The target is an MmcQ/YjbR family DNA-binding protein.

Target sequence: MQSQRFGPDCEVFKIFDKMFMLIGAYSGKLLVTIKCKPEKSLEYQELYPLISAGYHLNNKHWISIASGDEITADLLQDLIKDSYDLVAGKLPVKERKLIQNV

Starting nanobody, numbered sequentially along its chain: QVQLVESGGGLVQVGGSLRLSCVVSGSIFSRSIVGWYRQAPGKRREMVADILPVGITDYAGSVKGRFTISRDNAKKTSYLQMNNVKPEDTGVYYCRLNNLSDYWGQGTQVTVSS

Backbone model:
């Protein structure tokens, strides 16, 4: 199911059963796709040429990040954490409490 | 207002080449994924090629090695270079511009003749 949606060289990362990140290879290049609020998506796309709307996903809520010098490790970590937090924050209360104790 | 105008379609012989163009009015082009899709008579519209703003490309298996998608952000234009065309490449070719919204051109006919 997931590989048909995202292609053969794609790895999906989840909190329980909810996706927060995928990493795919396209023409030998890596693309990191993470969840993002629509208003922040527009902001990041304006600021970073290497950030675009989410490829193969609901692009209102996802962005795709290509590798390059302007995407620092700190920025990437922040974007991934924001995606994780966004997805985690929408989990049922029981599940949210479980991940807070880890 | 965003408009997409395809051009370059026409009649081409099997084994020949053709270059399609998609000119976009609007600044959203540089931040959008550009796609080329096609629809043959009696078939569903299918993806042919995508190119991301950063230049990463993806192709349908049936056209890999024969077609090349490219973009020129300064001209707000995407190109589909079609080489070694086959009869099954016949159809209406559509340009798609995708970001938070979806925009489609009106299409350009490609007919591959033997």
């Amino acid at each position: 199911m997931q590989s048909q949606r995202f292609g053969p060289d794609c790895e999906v990362f989840k909190i329980f059963d909810k996706m927060f990140m995928l990493i795919g290879a396209y023409s030998g290049k890596l693309l990191v796709t993470i969840k993002c609020k629509p208003e922040k998506s527009l902001e990041y796309q304006e600021l970073y040429p290497l950030i675009s709307a989410g490829y193969h996903l609901n692009n209102k809520h996802w962005i795709s990040i290509a590798s390059g010098d302007e995407i620092t490790a700190d920025l990437l970590q922040d974007l991934i954490k924001d995606s994780y937090d966004l997805v985690a924050g929408k989990l049922p209360v029981k599940e949210r409490k479980l991940i807070q104790n880890v | 207002q965003v408009q997409l105008v395809e051009s370059g379609g026409g009649l081409v012989q099997v084994g020949g080449s053709l270059r399609l163009s998609c000119v976009v009015s609007g600044s959203i082009f540089s931040r959008s994924i550009v796609g080329w899709y096609r629809q043959a008579p009696g078939k569903r519209r299918e993806m042919v090629a995508d190119i991301l703003p950063v230049g990463i490309t993806d192709y349908a298996g049936s056209v890999k090695g024969r077609f090349t998608i490219s973009r020129d952000n300064a001209k707000k234009t995407s190109y589909l270079q079609m080489n070694n065309v086959k009869p099954e490449d016949t159809g209406v070719y559509y340009c798609r511009l995708n970001n938070l919204s979806d925009y489609w051109g009106q299409g350009t006919q490609v007919t591959v003749s033997s």

All structures and changes in binding described here are computed predictions, not laboratory measurements.

## Variant 1

The binder mutations L52→I and P53→H in CDR2 accompany N99→A in CDR3. The starting design, the first incumbent, cannot be placed reliably on the target, so its contacts are unknown. Carrying these mutations, the binder forms a weaker predicted interaction. It too lacks a reliable placement, leaving the decline unexplained.

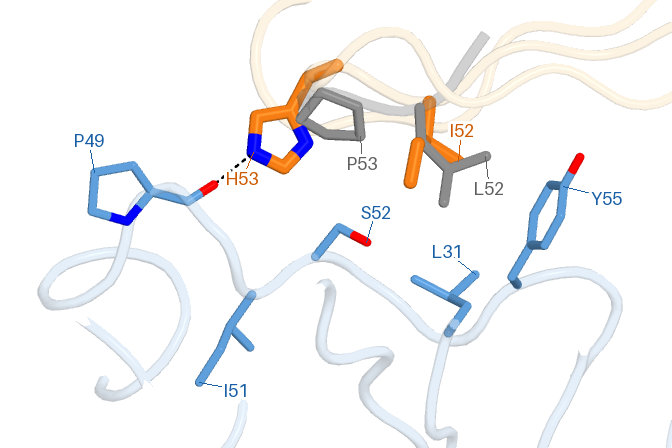
Binder mutations L52→I and P53→H, with old side chains in gray, new ones in orange, and target residues including P49, S52 and Y55 in blue. The close-ups each come from a single predicted structure, whose polar contacts are dashed; the text counts only contacts that most of the models share.

## Variant 2

L100→V shortens a hydrophobic CDR3 side chain whose partners are unknown. It renders the binder neither more nor less potent in predicted binding. The complex remains ill defined, and the starting design is kept.

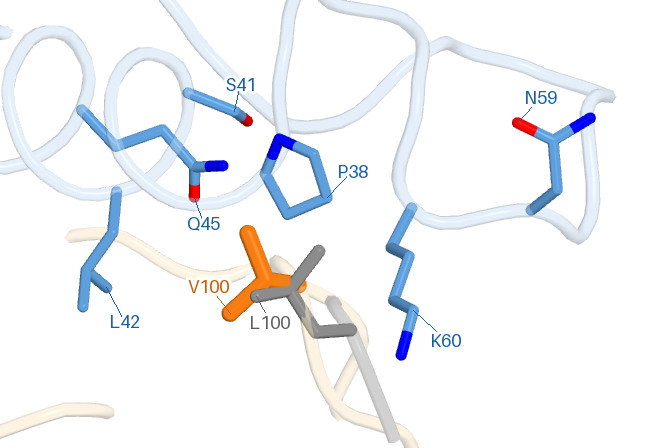
L100→V with target residues P38, L42 and K60.

## Variant 3

R31→E reverses a charge in CDR1, alongside I56→M in CDR2 and N99→A in CDR3, all positions without assignable contacts. Predicted binding deteriorates. No trustworthy complex emerges, and the effects of the three mutations cannot be separated.

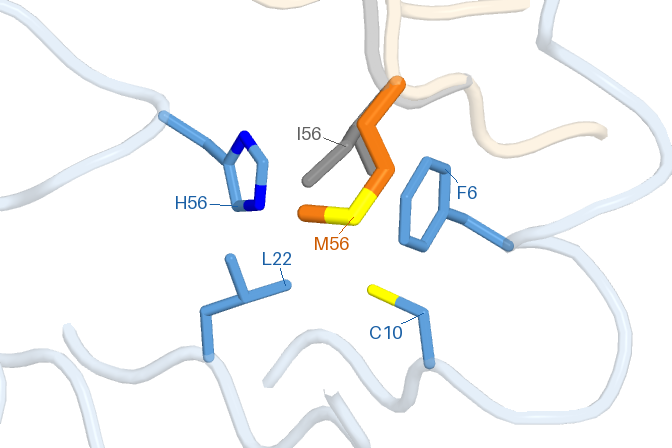
I56→M with target residues F6, C10 and L22, the old binder laid onto the new pose.

## Variant 4

I33→F puts an aromatic ring in CDR1, replacing an isoleucine with no established partners. Its effect is to reduce predicted binding. The added bulk may be unwelcome, but the geometry is too uncertain to tell.

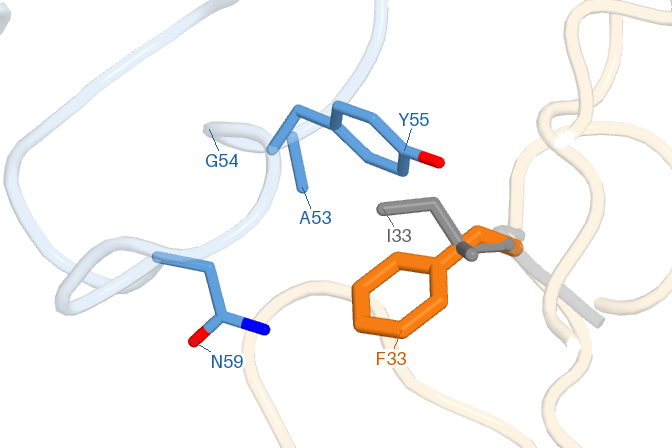
I33→F with target residues A53, Y55 and N59.

## Variant 5

N98→E replaces a neutral CDR3 amide, its contacts unknown, with a longer, acidic side chain. The mutation is estimated to boost binding, and this variant becomes the incumbent. The binder now has a definable placement, yet E98 makes no consistent contact with the target, so direct interactions do not explain the gain.

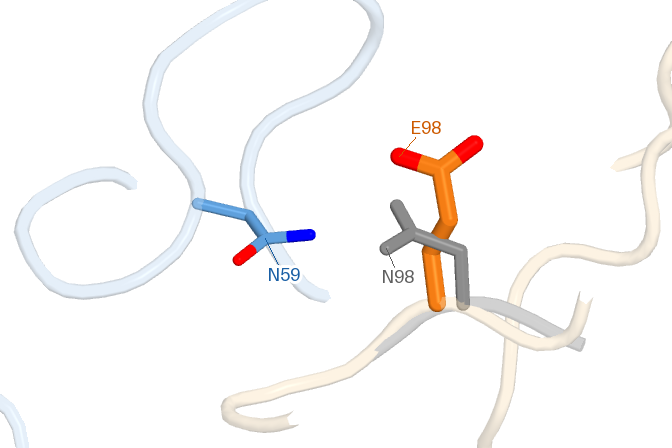
N98→E with target residue N59.

## Variant 6

L100→E puts a charge in CDR3 where leucine rests against target P38, L42 and K60. The resulting interaction is predicted to be weaker than the incumbent's. The placement becomes uncertain again, plausibly because glutamate substitutes poorly for leucine against nonpolar groups in this arrangement.

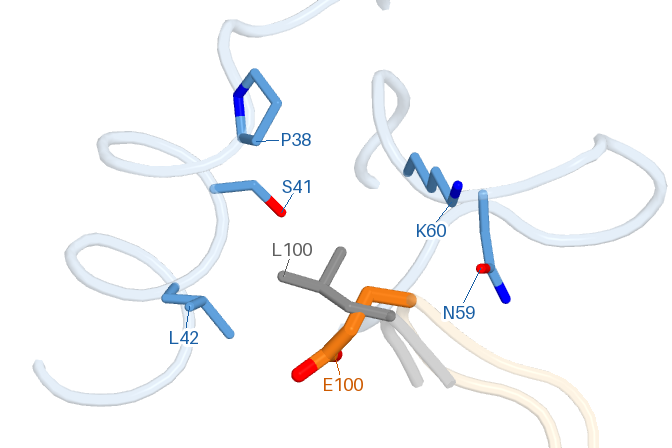
L100→E with target residues P38, L42 and K60.

## Variant 7

L100→E is now combined with P53→H and V54→G in CDR2. In the incumbent, P53 touches target S52, V54 touches target L50, and L100 lies against target P38, L42 and K60. Together the mutations render the binder more potent in predicted binding, and all three are carried forward.

The binder shifts on the target. Its H53 hydrogen-bonds to the backbone of target Y48, P49 and I51 while resting against P49 and S52. Binder G54 forms a backbone-to-backbone hydrogen bond with target P49, and E100 lies along target K60. Binder D50 trades its hydrogen bond to target H56 for packing and hydrogen bonds with Y26, while binder L52 and I56 leave target L31 and K29, respectively. Histidine can donate hydrogen bonds that proline cannot, and glycine may let the loop approach more closely, although this variant alone cannot apportion the credit.

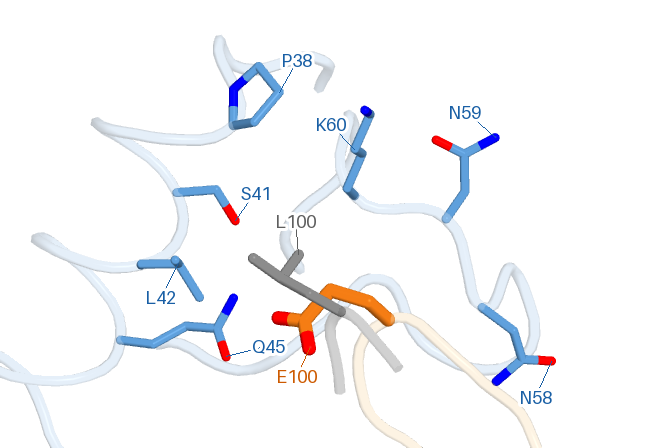
L100→E with target residues L42, N59 and K60.

## Variant 8

D102→S removes the charge from a CDR3 aspartate that sits against target N58. Predicted binding deteriorates sharply, and the binder loses its defined placement. Serine may be too short, or lack the charge needed, to support this contact.

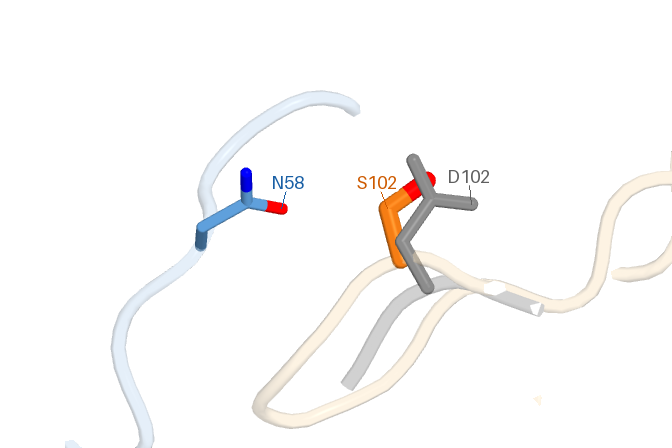
D102→S with target residue N58.

## Variant 9

D102→T places a branched, hydroxyl-bearing side chain at the same contact with target N58. Its effect is to reduce predicted binding greatly, again without a reliable complex. The failure of both serine and threonine suggests that a small polar group cannot stand in for the carboxylate.

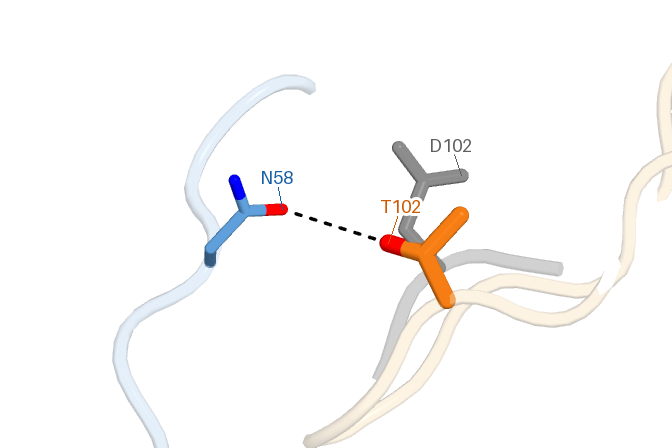
D102→T with target residue N58.

## Variant 10

The binder receives D58→S, N99→F and D102→E. Its D58, in CDR2, touches target Y26 and S27 and hydrogen-bonds to the S27 backbone. Its N99 grazes target A53, N58 and N59, and its D102 meets target N58. The combination is estimated to diminish binding severely, and no dependable placement remains. Keeping the charge at position 102 is not enough here, though any of the three mutations could be responsible.

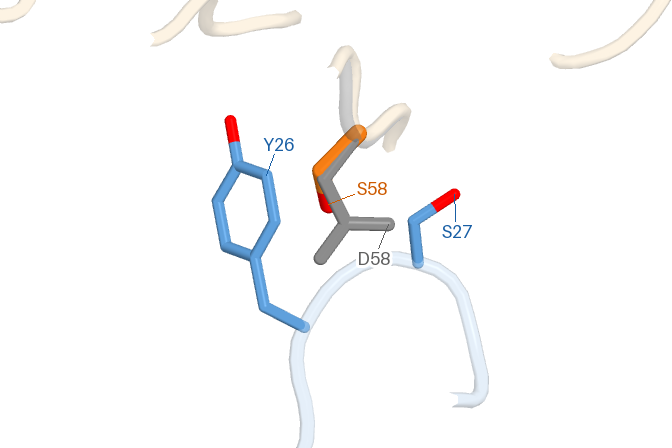
D58→S with target residues Y26 and S27, the variant laid onto the earlier design's pose.

## Variant 11

H53→P restores the binder's original proline, removing the histidine that bonds to the backbone of target Y48, P49 and I51. With this reversion, the predicted interaction is far weaker than the incumbent's, and the complex becomes indeterminate. This single change shows that the incumbent depends on H53, probably for its hydrogen bonds, although proline may also constrain the loop.

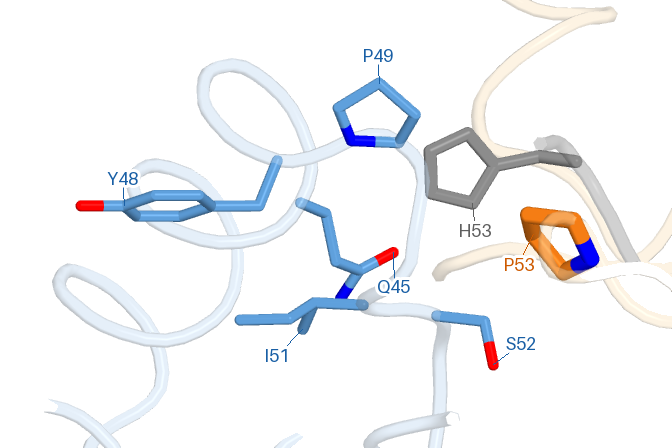
H53→P with target residues Y48, P49, I51 and S52.

## Variant 12

R31→Q, I56→V and D102→L alter all three CDRs. Binder R31 touches target L42 and hydrogen-bonds to Q45. Binder I56 rests on target Y26 and L50, bonding to Y26 through its backbone, and binder D102 meets target N58. The mutations render the binder much less potent in predicted binding, with no assignable contacts. Losing D102 is a plausible cause given the earlier substitutions, but it is not isolated here.

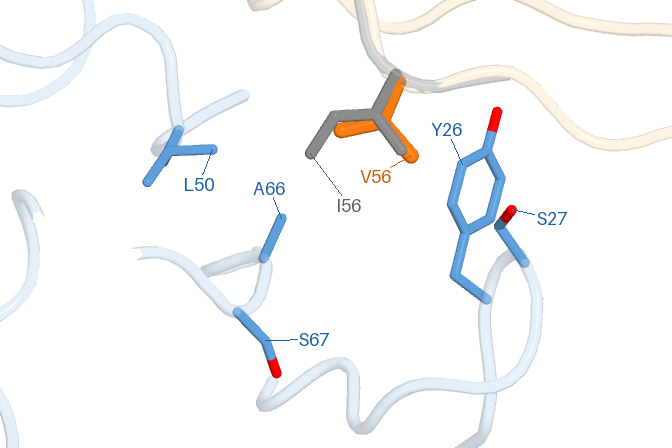
I56→V with target residues Y26, S27 and L50, the variant laid onto the earlier design's pose.

## Variant 13

I51→L, H53→M and I56→V all fall in CDR2. Binder I51 only brushes target Y26, whereas H53 bonds to the target backbone around P49, and I56 contacts target Y26 and L50. Predicted binding deteriorates markedly.

Binder L51 has no persistent partner, M53 rests on target L50 without hydrogen bonds, and V56 touches target Y26 and K29. Binder D50 loses its hold on target Y26. New contacts from binder L52, D58 and E100 to target L31, Y55 and L42, respectively, do not appear to compensate. The likely cost is the loss of several CDR2 hydrogen bonds, including those that methionine cannot supply in place of histidine.

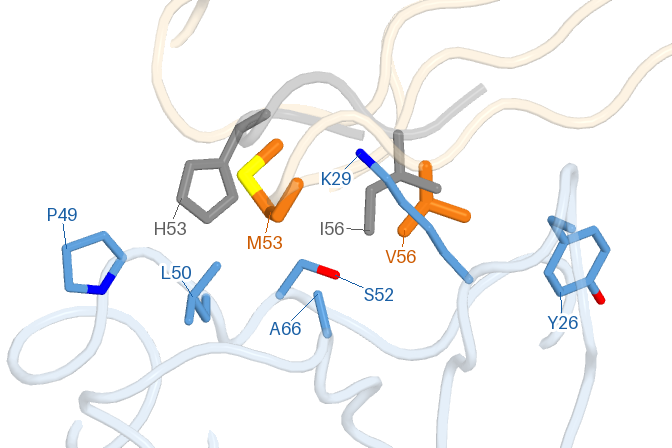
H53→M and I56→V with target residues Y26, K29, P49 and L50, the old binder laid onto the new pose.

## Variant 14

L52→F enlarges a CDR2 leucine that lies against target Y26. The effect is a large reduction in predicted binding. The binder can no longer be placed with confidence, perhaps because the rigid ring crowds the tyrosine on which several CDR2 residues converge.

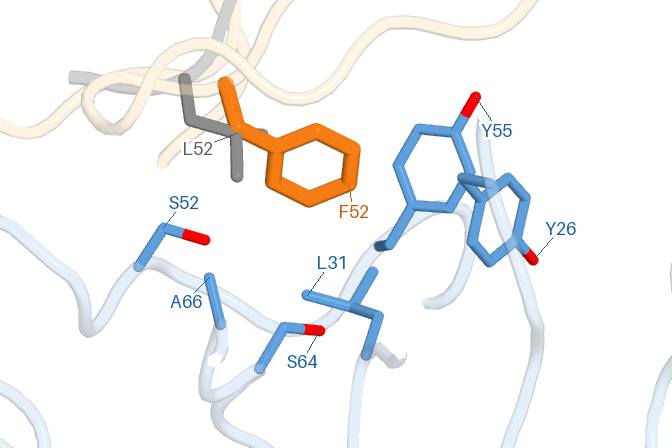
L52→F with target residues Y26, L31 and Y55.

## Variant 15

I56→L moves the branch point of a binder side chain that contacts target Y26 and L50. The mutation is estimated to boost binding, giving a new incumbent. L56 keeps the backbone hydrogen bond and packing with target Y26, and touches S27 instead of L50. Since size and hydrophobicity barely change, a better shape match is the likely explanation.

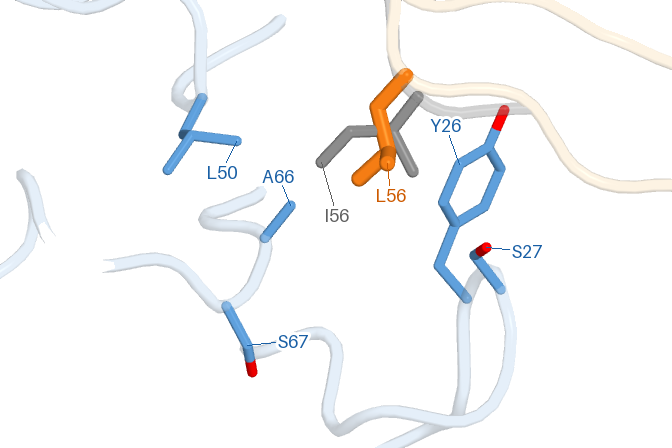
I56→L with target residues Y26, S27 and L50.

## Variant 16

I33→T introduces a smaller, polar residue in CDR1, where isoleucine leans on target S52 and Y55. Carrying it, the binder forms a stronger predicted interaction and becomes the incumbent. T33 only skims target S52, so added contact does not explain the gain. Relief of crowding is possible, and would fit the earlier decline with phenylalanine, albeit in a different background.

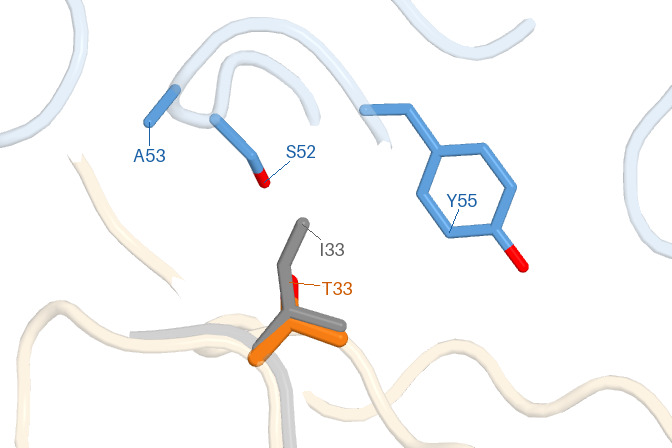
I33→T with target residues S52, A53 and Y55.

## Variant 17

R31→S truncates a CDR1 arginine that now makes only glancing contact with the target's helical residues L42 and Q45. It renders the binder far less potent in predicted binding. S31 still brushes target Q45, and binder L56 gains contact with target L50. However, binder H53 loses its packing against target P49, and E100 its backbone hydrogen bond with target N59. Arginine's length or charge may therefore help orient the wider interface.

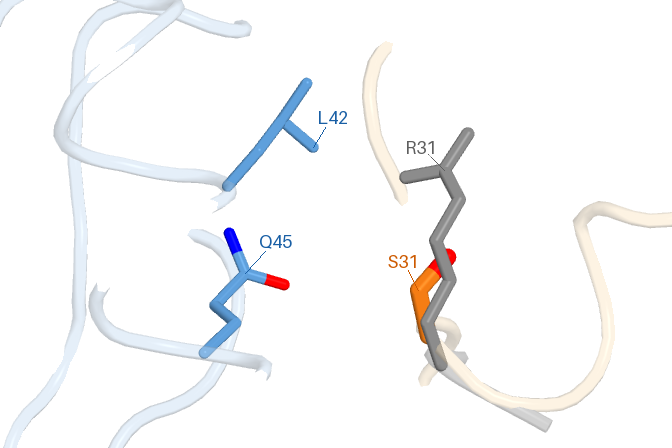
R31→S with target residues L42 and Q45.

## Variant 18

T57→S removes a methyl group from a CDR2 residue whose backbone hydrogen-bonds to target S27. Predicted binding holds about steady, and the incumbent keeps T57. Serine preserves the bond, as expected for an interaction made by the main chain.

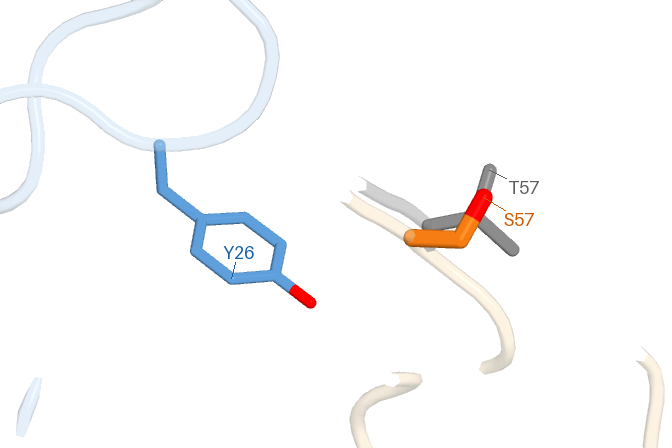
T57→S with target residue Y26.

## Variant 19

D58→N neutralizes a binder aspartate that packs against, and hydrogen-bonds with, target Y26 and S27. It leaves predicted binding essentially as it was, and the incumbent stands. Asparagine reproduces the same contacts, suggesting that shape and hydrogen bonding matter more here than charge.

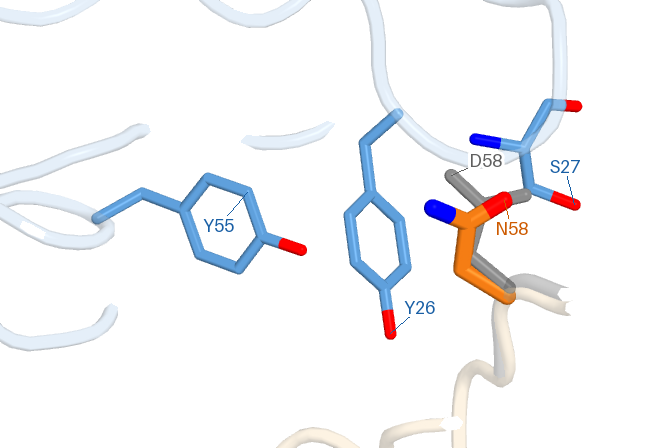
D58→N with target residues Y26, S27 and Y55.

## What the predictions favor

The best design is variant 16, which carries I33→T, P53→H, V54→G, I56→L, N98→E and L100→E. It has a confidently modelled interface and is predicted to bind far better than the starting nanobody.

Final sequence: QVQLVESGGGLVQVGGSLRLSCVVSGSIFSRSTVGWYRQAPGKRREMVADILHGGLTDYAGSVKGRFTISRDNAKKTSYLQMNNVKPEDTGVYYCRLENESDYWGQGTQVTVSS

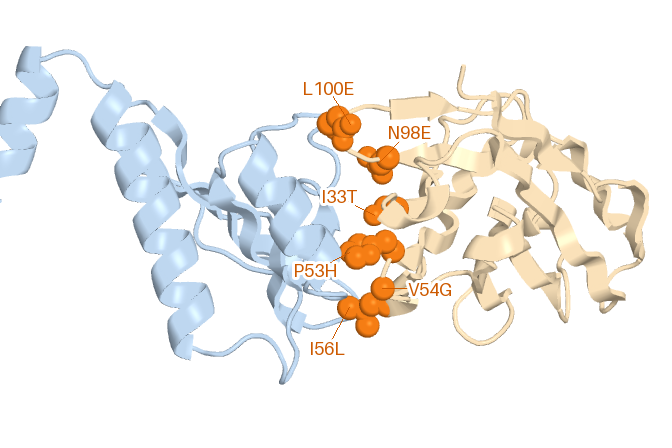
The final complex, with the target in pale blue, the binder in pale orange, and side chains that differ from the start as orange spheres.

The predictions favor a binder whose CDR2 gathers around target Y26. An aspartate at binder position 50 hydrogen-bonds to target Y26 and Y55, while leucines at 52 and 56 supply aliphatic packing. Positions 57 and 58 extend the hydrogen bonding to target S27, and tolerate serine and asparagine, respectively. Position 53 favors histidine, which in the final design rests on target P49 and S52 and bonds to the backbone of I51.

CDR3 engages a second target loop through three acidic residues. E98 now hydrogen-bonds to target H56, E100 lies against target K60 and bonds backbone to backbone with N59, and D102 meets target N58. Glutamate at 100 is supported only in company with binder H53 and G54. In CDR1, the predictions favor a small threonine at 33 and a long, basic arginine at 31.

They disfavor phenylalanine at binder position 52, proline at 53, serine at 31, and serine or threonine at 102. Positions 31 and 102 also offer a broader caution: a residue with little direct contact can still matter greatly to predicted binding.